# Nanobody substitutions against an aminomethyltransferase folate-binding domain

The nanobody covers a patch of strands and neighbouring loops on its target, an aminomethyltransferase folate-binding domain-containing protein. This surface mixes hydrophobic side chains with charged groups and glycine-containing loops. All structures and binding outcomes here are computational estimates, and none has been measured.

Target sequence: MSSTEPRRTALDALHRSLGATMTDFAGWDMPLRYGSERDEHNAVRTKAGLFDLSHMGEITVFGPAAAALLDHALVGNISGVKSGRARYTMICGEDGGILDDLIVYRLGDTEYLVVANASNAQVVLDALVERSAGFDAEVRDDRDAYALLAVQGPESAGILASLTDADVAGLKYYAGLPGTVAGVPALVARTGYTGEDGFELFVKPAHAVELWQALTEAGEAAGLVPCGLSCRDTLRLEAGMPLYGNELSPSSRPSTPVSAGW

Starting nanobody: QVQLVESGGGLVQAGGSLRLSCAASGFTVSDFVTAWYRQAPGKEREWVAAISGIDGTTKYADSVKGRFTISRDNAKNTVYLQMNSLKPEDTAVYYCYVVGPIGYWGQGTQVTVSA

This is the structural model for those sequences.
Amino acid sequence: MSSTEPRRTALDALHRSLGATMTDFAGWDMPLRYGSERDEHNAVRTKAGLFDLSHMGEITVFGPAAAALLDHALVGNISGVKSGRARYTMICGEDGGILDDLIVYRLGDTEYLVVANASNAQVVLDALVERSAGFDAEVRDDRDAYALLAVQGPESAGILASLTDADVAGLKYYAGLPGTVAGVPALVARTGYTGEDGFELFVKPAHAVELWQALTEAGEAAGLVPCGLSCRDTLRLEAGMPLYGNELSPSSRPSTPVSAGW
Amino acid sequence: QVQLVESGGGLVQAGGSLRLSCAASGFTVSDFVTAWYRQAPGKEREWVAAISGIDGTTKYADSVKGRFTISRDNAKNTVYLQMNSLKPEDTAVYYCYVVGPIGYWGQGTQVTVSA
Repeated sequence: MSSTEPRRTALDALHRSLGATMTDFAGWDMPLRYGSERDEHNAVRTKAGLFDLSHMGEITVFGPAAAALLDHALVGNISGVKSGRARYTMICGEDGGILDDLIVYRLGDTEYLVVANASNAQVVLDALVERSAGFDAEVRDDRDAYALLAVQGPESAGILASLTDADVAGLKYYAGLPGTVAGVPALVARTGYTGEDGFELFVKPAHAVELWQALTEAGEAAGLVPCGLSCRDTLRLEAGMPLYGNELSPSSRPSTPVSAGW
Repeated sequence: QVQLVESGGGLVQAGGSLRLSCAASGFTVSDFVTAWYRQAPGKEREWVAAISGIDGTTKYADSVKGRFTISRDNAKNTVYLQMNSLKPEDTAVYYCYVVGPIGYWGQGTQVTVSA
């Protein structure tokens, strides 16, 4: 009955207090930018940026047959992903189409975190629930169970290392470890979408403001700035451009839900 | 420096065959899921097939099942699409795509199937 009001992340009040321009994206009221999109983009390329990604589609798949369910539901054998690692893949529709590009984190032998694009989160959830029939595994919508913060850019590892017991320097690309960041329990993943080194931090929503403030303070000297969805879009687009002489425009990219999803 | 370069397109009569190649550089095909998409004039780009470079698992759109085969050669860092029993409806620009946090596209190769 109340589906027309946008959802808000645990950082909503903080974004507004920072003067963010807000936008409705995928049913969420999200920071579009805090100042200049260009300055935020350039900060990520040369220093670091801090993003709220809590609008992403977090879905937990757990139980004795969680790996088997995901092998059935997704492209490739998810059961072959090593513990503490992550893999990008696709989820296909029953009609022979594609529903989303998504990442799967193997948190343990019987527990997986699926992170779908915000615009496809409900479609992916529904597909996983439907496909879970006959598997001794459960699919849980955890979009409200997580806040997700990203620290992206060449300075991101140093900023994060000052705040965490996790081995940031040793964390492989596409890996995630449980740890403590600024006293907050977190899943610390070396994943990103900017083409730069970067990390994604999954925490309980109750800790989101505390974590954001700690990262802001620790990153100040390194030039960390808050970044909105506008520069996330331009960073992702720029990183996806081919090398010299092959320029793409937004109009030449596919408009499928998978390719267009934030 | 990710690049995907498609080749092998061309003009073919209905019922004929073509083999498309997607030569990849800047990443290792064996570590990622790669897919083929196509876009017919005036239509949205649609997914055709996907392959996991890690384990060789494949998926296909219903419209091409039984006629198209996606494959890879990890040593050549290349993904293929074997297209058999081609129909005029298969006429499109075919694009190679690698799945990741930043999805990368090739430039496309034209396939034209005449009646």

Numbering runs sequentially along each chain, without an antibody numbering scheme. At the start, the binder's CDR3 reaches the target's Y88–M90, D101, Y174, Y193 and A239, while CDR2 meets target V75–N77 and R87. Framework residues cover target M90, C92 and G96–I98.

Each mutant is compared with the template, the best design so far. All substitutions are in the binder.

## 1. V99H

Problem: Is the V99H mutant predicted to bind more weakly than the template, or more strongly?

Solution: Far more weakly. Binder V99, in CDR3, rests against the target's Y88, T89, M90 and D101. With histidine there, no reliable binding arrangement emerges. A larger, polar ring probably fits poorly in the space that valine occupies. The starting design remains the template.

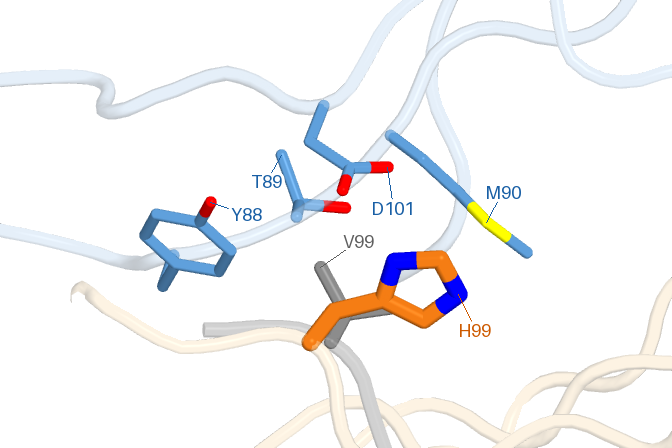
V99H beside target Y88, T89, M90 and D101, with the old side chain gray, the new one orange and target residues blue. Dashes in these pictures mark polar contacts in a single prediction; the discussion ignores those that don't recur across predictions.

## 2. D55Y

Problem: What is the predicted effect of D55Y on binding?

Solution: Negative, and strongly so. Binder D55, in CDR2, touches target G76 and N77 and hydrogen-bonds to the N77 backbone. The tyrosine mutant cannot be placed on the target with confidence. A short carboxylate suits an exposed backbone NH, and a bulky ring is unlikely to reproduce that geometry. The template stays.

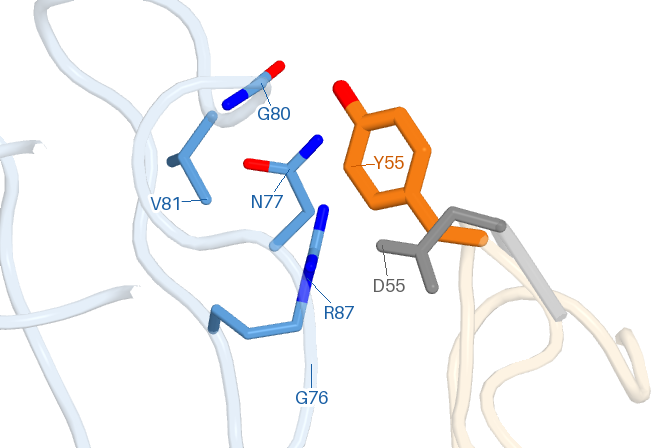
D55Y near target G76, N77 and R87.

## 3. I102Y

Problem: Does I102Y cost anything in predicted binding?

Solution: Yes, binding is expected to weaken. Binder I102, in CDR3, lies against target Y193 and A239. Tyrosine keeps both neighbours and also reaches target G195 and R236, but forms no hydrogen bond. The wider contact does not explain the loss, though the ring may be awkwardly large here. Isoleucine is retained.

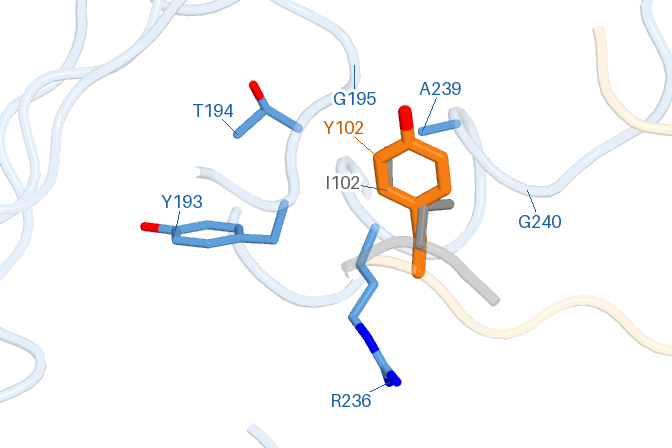
I102Y among target Y193, G195, R236 and A239.

## 4. Y104R

Problem: Would Y104R be a gain or a loss for modelled binding?

Solution: A large loss. Binder Y104, at the end of CDR3, lies over target A239 and G240 and hydrogen-bonds to the A239 backbone. The arginine mutant has no dependable docked position. Arginine can donate hydrogen bonds too, but its flexible, charged chain probably cannot replace a flat ring against this loop. The template is unchanged.

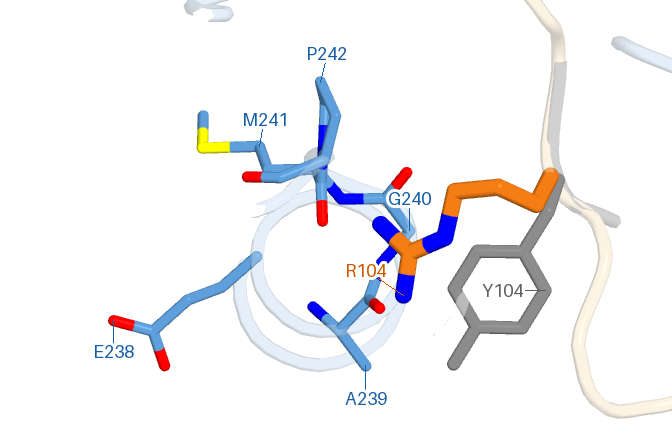
Y104R laid onto the template's pose, beside target A239, G240 and M241.

## 5. V99I

Problem: Does V99I improve predicted binding?

Solution: No, it makes it much worse. Isoleucine keeps valine's hydrophobic, branched character and adds just one carbon, yet the complex becomes uncertain. This suggests that the space against target Y88, T89, M90 and D101 is tight, and that size alone could account for the histidine result. Valine stays.

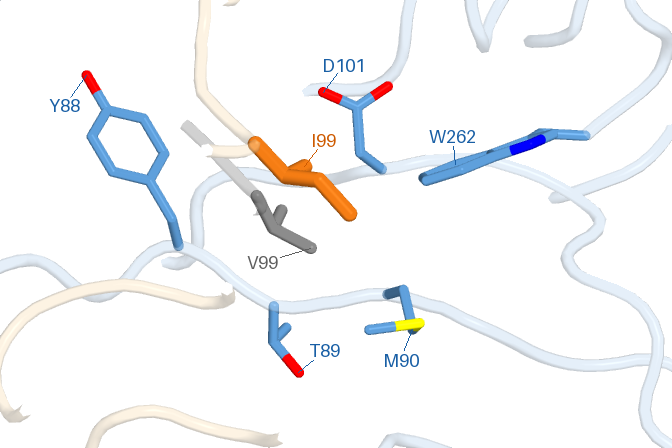
V99I next to target Y88, T89, M90 and D101.

## 6. P101T

Problem: Should we expect P101T to weaken binding or strengthen it?

Solution: Weaken it, by a wide margin. Binder P101, in CDR3, nestles among the target's Y88, Y174, G192 and Y193. Threonine leaves the binder without a convincing placement. Proline both restrains the backbone and sits well against aromatic rings, and threonine may give up both advantages. The substitution is dropped.

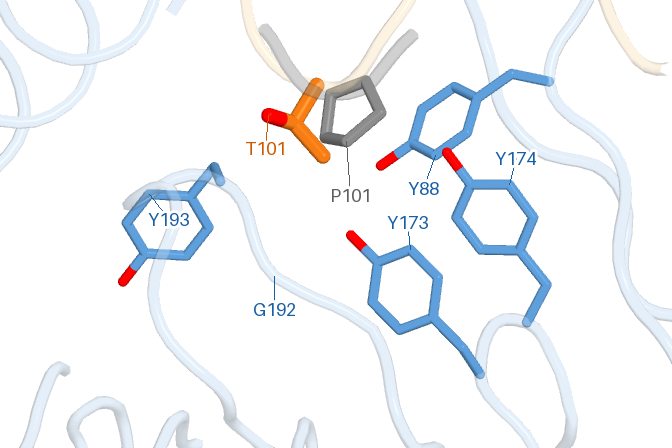
P101T overlaid on the template's pose, among target Y88, Y174, G192 and Y193.

## 7. Y97L

Problem: What is the computed effect of Y97L on binding?

Solution: Negative, and by a lot. Binder Y97, at the base of CDR3, contacts target M90 and hydrogen-bonds to target D101. The leucine mutant yields no trustworthy complex. Leucine could suit a methionine neighbour, but it is shorter and has no hydroxyl for the aspartate, which plausibly explains the loss. Tyrosine is kept.

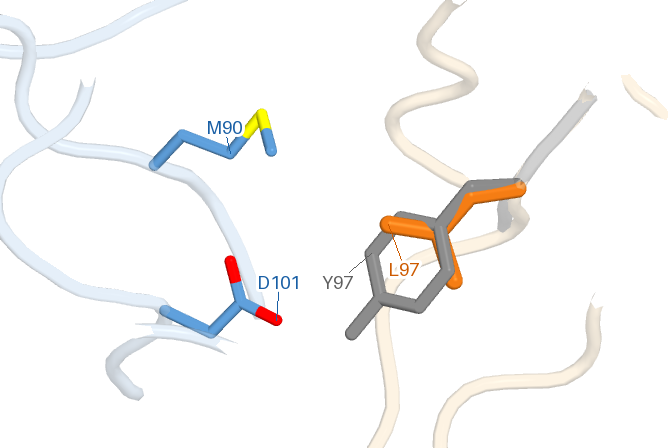
Y97L laid onto the template's pose, near target M90 and D101.

## 8. A50K

Problem: Is there a predicted binding cost to A50K?

Solution: Yes, a heavy one. Binder A50, in CDR2, only grazes target V75 and M90. With lysine, the binder's position is unresolved. Light contact need not mean spare room: a long, charged side chain would probably be crowded against these hydrophobic residues. The template stands.

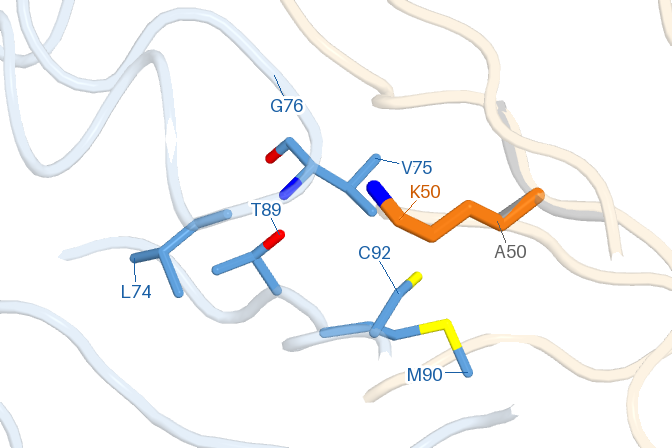
A50K overlaid on the template's pose, facing target V75 and M90.

## 9. I102L

Problem: Is I102L a predicted gain or loss for binding?

Solution: A large loss. Leucine has the same size as the isoleucine lying against target Y193 and A239, but branches one carbon farther out. No reliable complex is obtained, so contacts cannot show why. Together with tyrosine, it suggests that hydrophobicity alone is not enough here and that shape matters. The substitution is discarded.

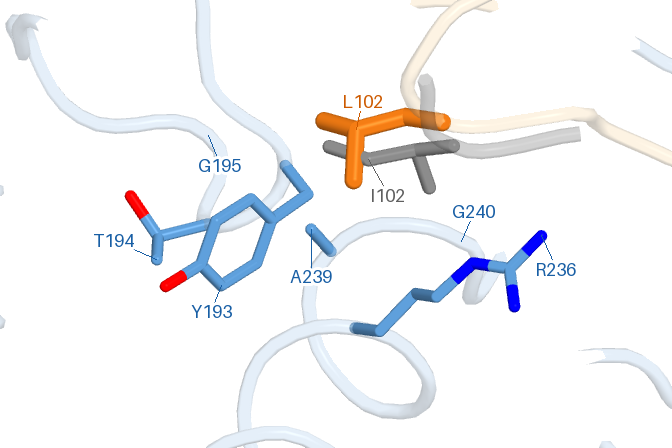
I102L laid onto the template's pose, near target Y193, R236 and A239.

## 10. P101W

Problem: Is P101W expected to improve binding?

Solution: No, it is expected to be far worse. Tryptophan might in principle stack with target Y88, Y174 or Y193, but the mutant finds no well-defined position. Its double ring is probably too big for proline's niche, and the backbone restraint is lost as well. Proline stays.

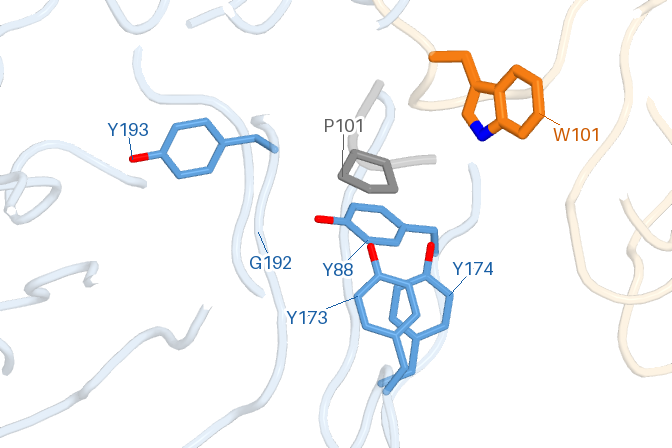
P101W overlaid on the template's pose, among target Y88, Y174 and Y193.

## 11. P101M

Problem: Would the P101M mutant be modelled as a weaker binder or a stronger one?

Solution: Much weaker. Methionine is flexible and often pairs well with aromatics like the target tyrosines around binder P101, yet its complex is also uncertain. Small polar, large aromatic and flexible hydrophobic replacements all fare badly, pointing to proline's compact ring and constrained backbone as the likely requirement. The template is retained.

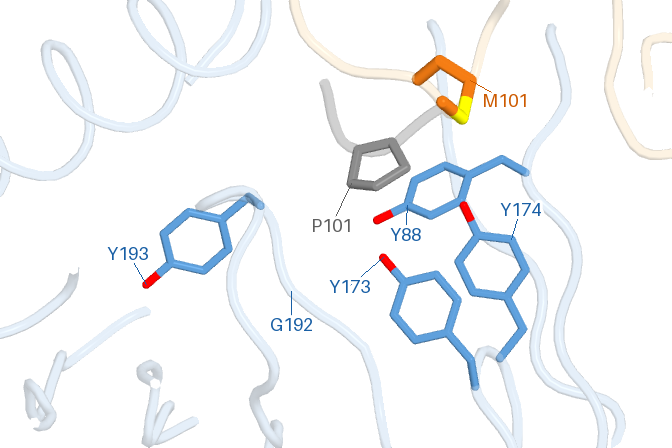
P101M laid onto the template's pose, among target Y88, Y174 and Y193.

## 12. I54Y

Problem: How is I54Y predicted to affect binding?

Solution: Positively. Binder I54, in CDR2, contacts target R87, and tyrosine keeps that partner. An aromatic face can lie favourably against arginine's flat, charged end, which may help.

Other contacts change too. Binder W47 and D62 gain backbone-to-backbone hydrogen bonds with target G96 and E94, respectively, and binder K59 bonds to the backbone of target H72. Binder W47 loses contact with target G97, and binder D55 with target G76. The benefit may therefore come partly from this wider adjustment. The I54Y mutant becomes the template.

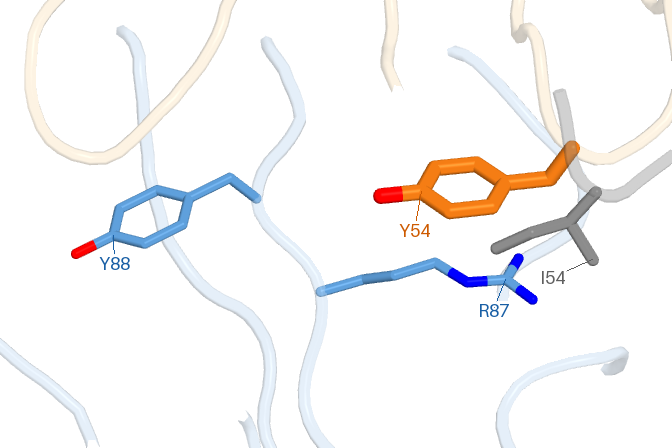
I54Y beside target R87 and Y88.

## 13. V99L

Problem: Does V99L cost any predicted binding?

Solution: Yes, a great deal. In the new template, binder V99 still sits against target Y88, T89, M90 and D101, and leucine leaves the docking in doubt. Like histidine and isoleucine, it is larger than valine, which supports the idea of a tight site. The template remains the I54Y mutant.

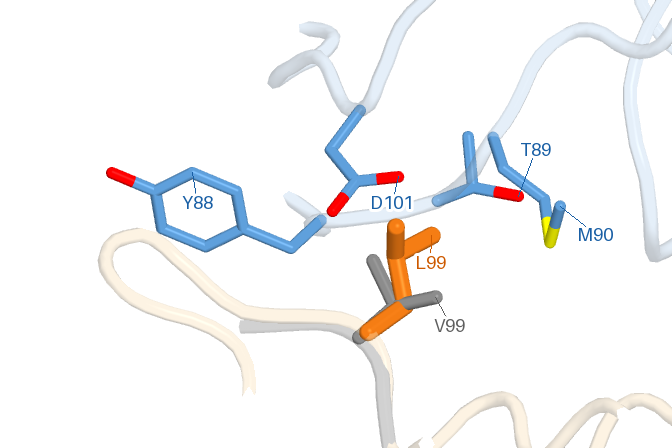
V99L overlaid on the template's pose, near target Y88, T89, M90 and D101.

## 14. I102N

Problem: Would I102N be a gain or a loss for predicted binding?

Solution: A gain. In this template, binder I102 rests only on target A239. Asparagine gives up that contact, meets target R236, and hydrogen-bonds to both R236 and the backbone of target Y193. A compact amide seems to satisfy polar groups that leucine cannot bond with and the longer tyrosine does not, although those were tried on the earlier template.

The binder also shifts: its F32 gains contact with target M241, while its Y104 leaves target G240. The new bonds may thus be only part of the explanation. I102N is carried forward.

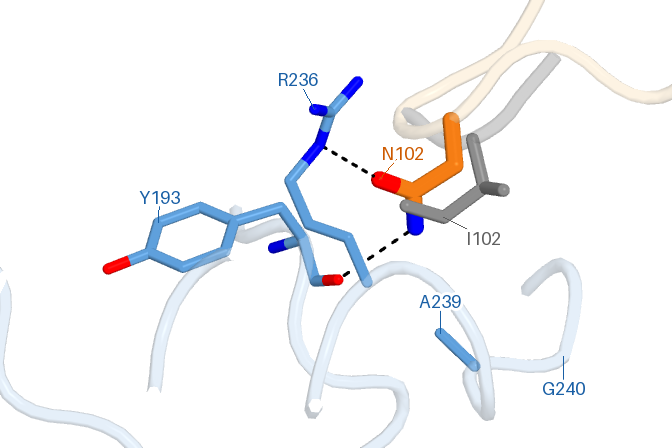
I102N among target Y193, R236 and A239.

## What the target wants from a binder

The best design is I54Y+I102N. It has a confidently modelled interface and is predicted to bind far better than the starting nanobody.

Final sequence: QVQLVESGGGLVQAGGSLRLSCAASGFTVSDFVTAWYRQAPGKEREWVAAISGYDGTTKYADSVKGRFTISRDNAKNTVYLQMNSLKPEDTAVYYCYVVGPNGYWGQGTQVTVSA

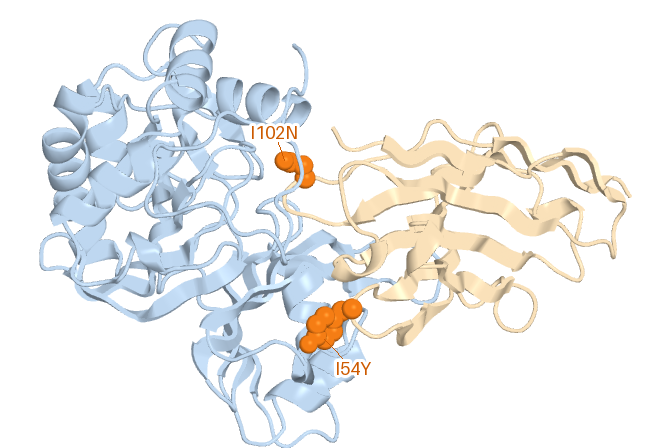
The whole final complex, with the target pale blue, the binder pale orange and the I54Y+I102N side chains as orange spheres.

In CDR3, the predictions favor a small, branched V99 against target Y88–M90 and a compact, rigid P101 beside target Y88 and Y174. They also favor well-placed hydrogen-bonding groups: binder Y97 for target D101, binder N102 for target R236 and the Y193 backbone, and binder Y104 for the target's A239 backbone.

In CDR2, they favor a small A50 by target V75, an aromatic Y54 against target R87 and a short, polar D55 at target N77. Binder V33, A35 and Y37 cover target M90, and binder V2, F27, F32, V98 and Y104 surround target M241, though these hydrophobic contacts are not tested individually.

The predictions argue against enlarging binder V99, replacing P101, putting a long charged chain at 50 or 104, putting a bulky ring at 55, or using leucine at 97 or 102 or tyrosine at 102. On this surface, they favor close fit and matched hydrogen bonds over added bulk alone.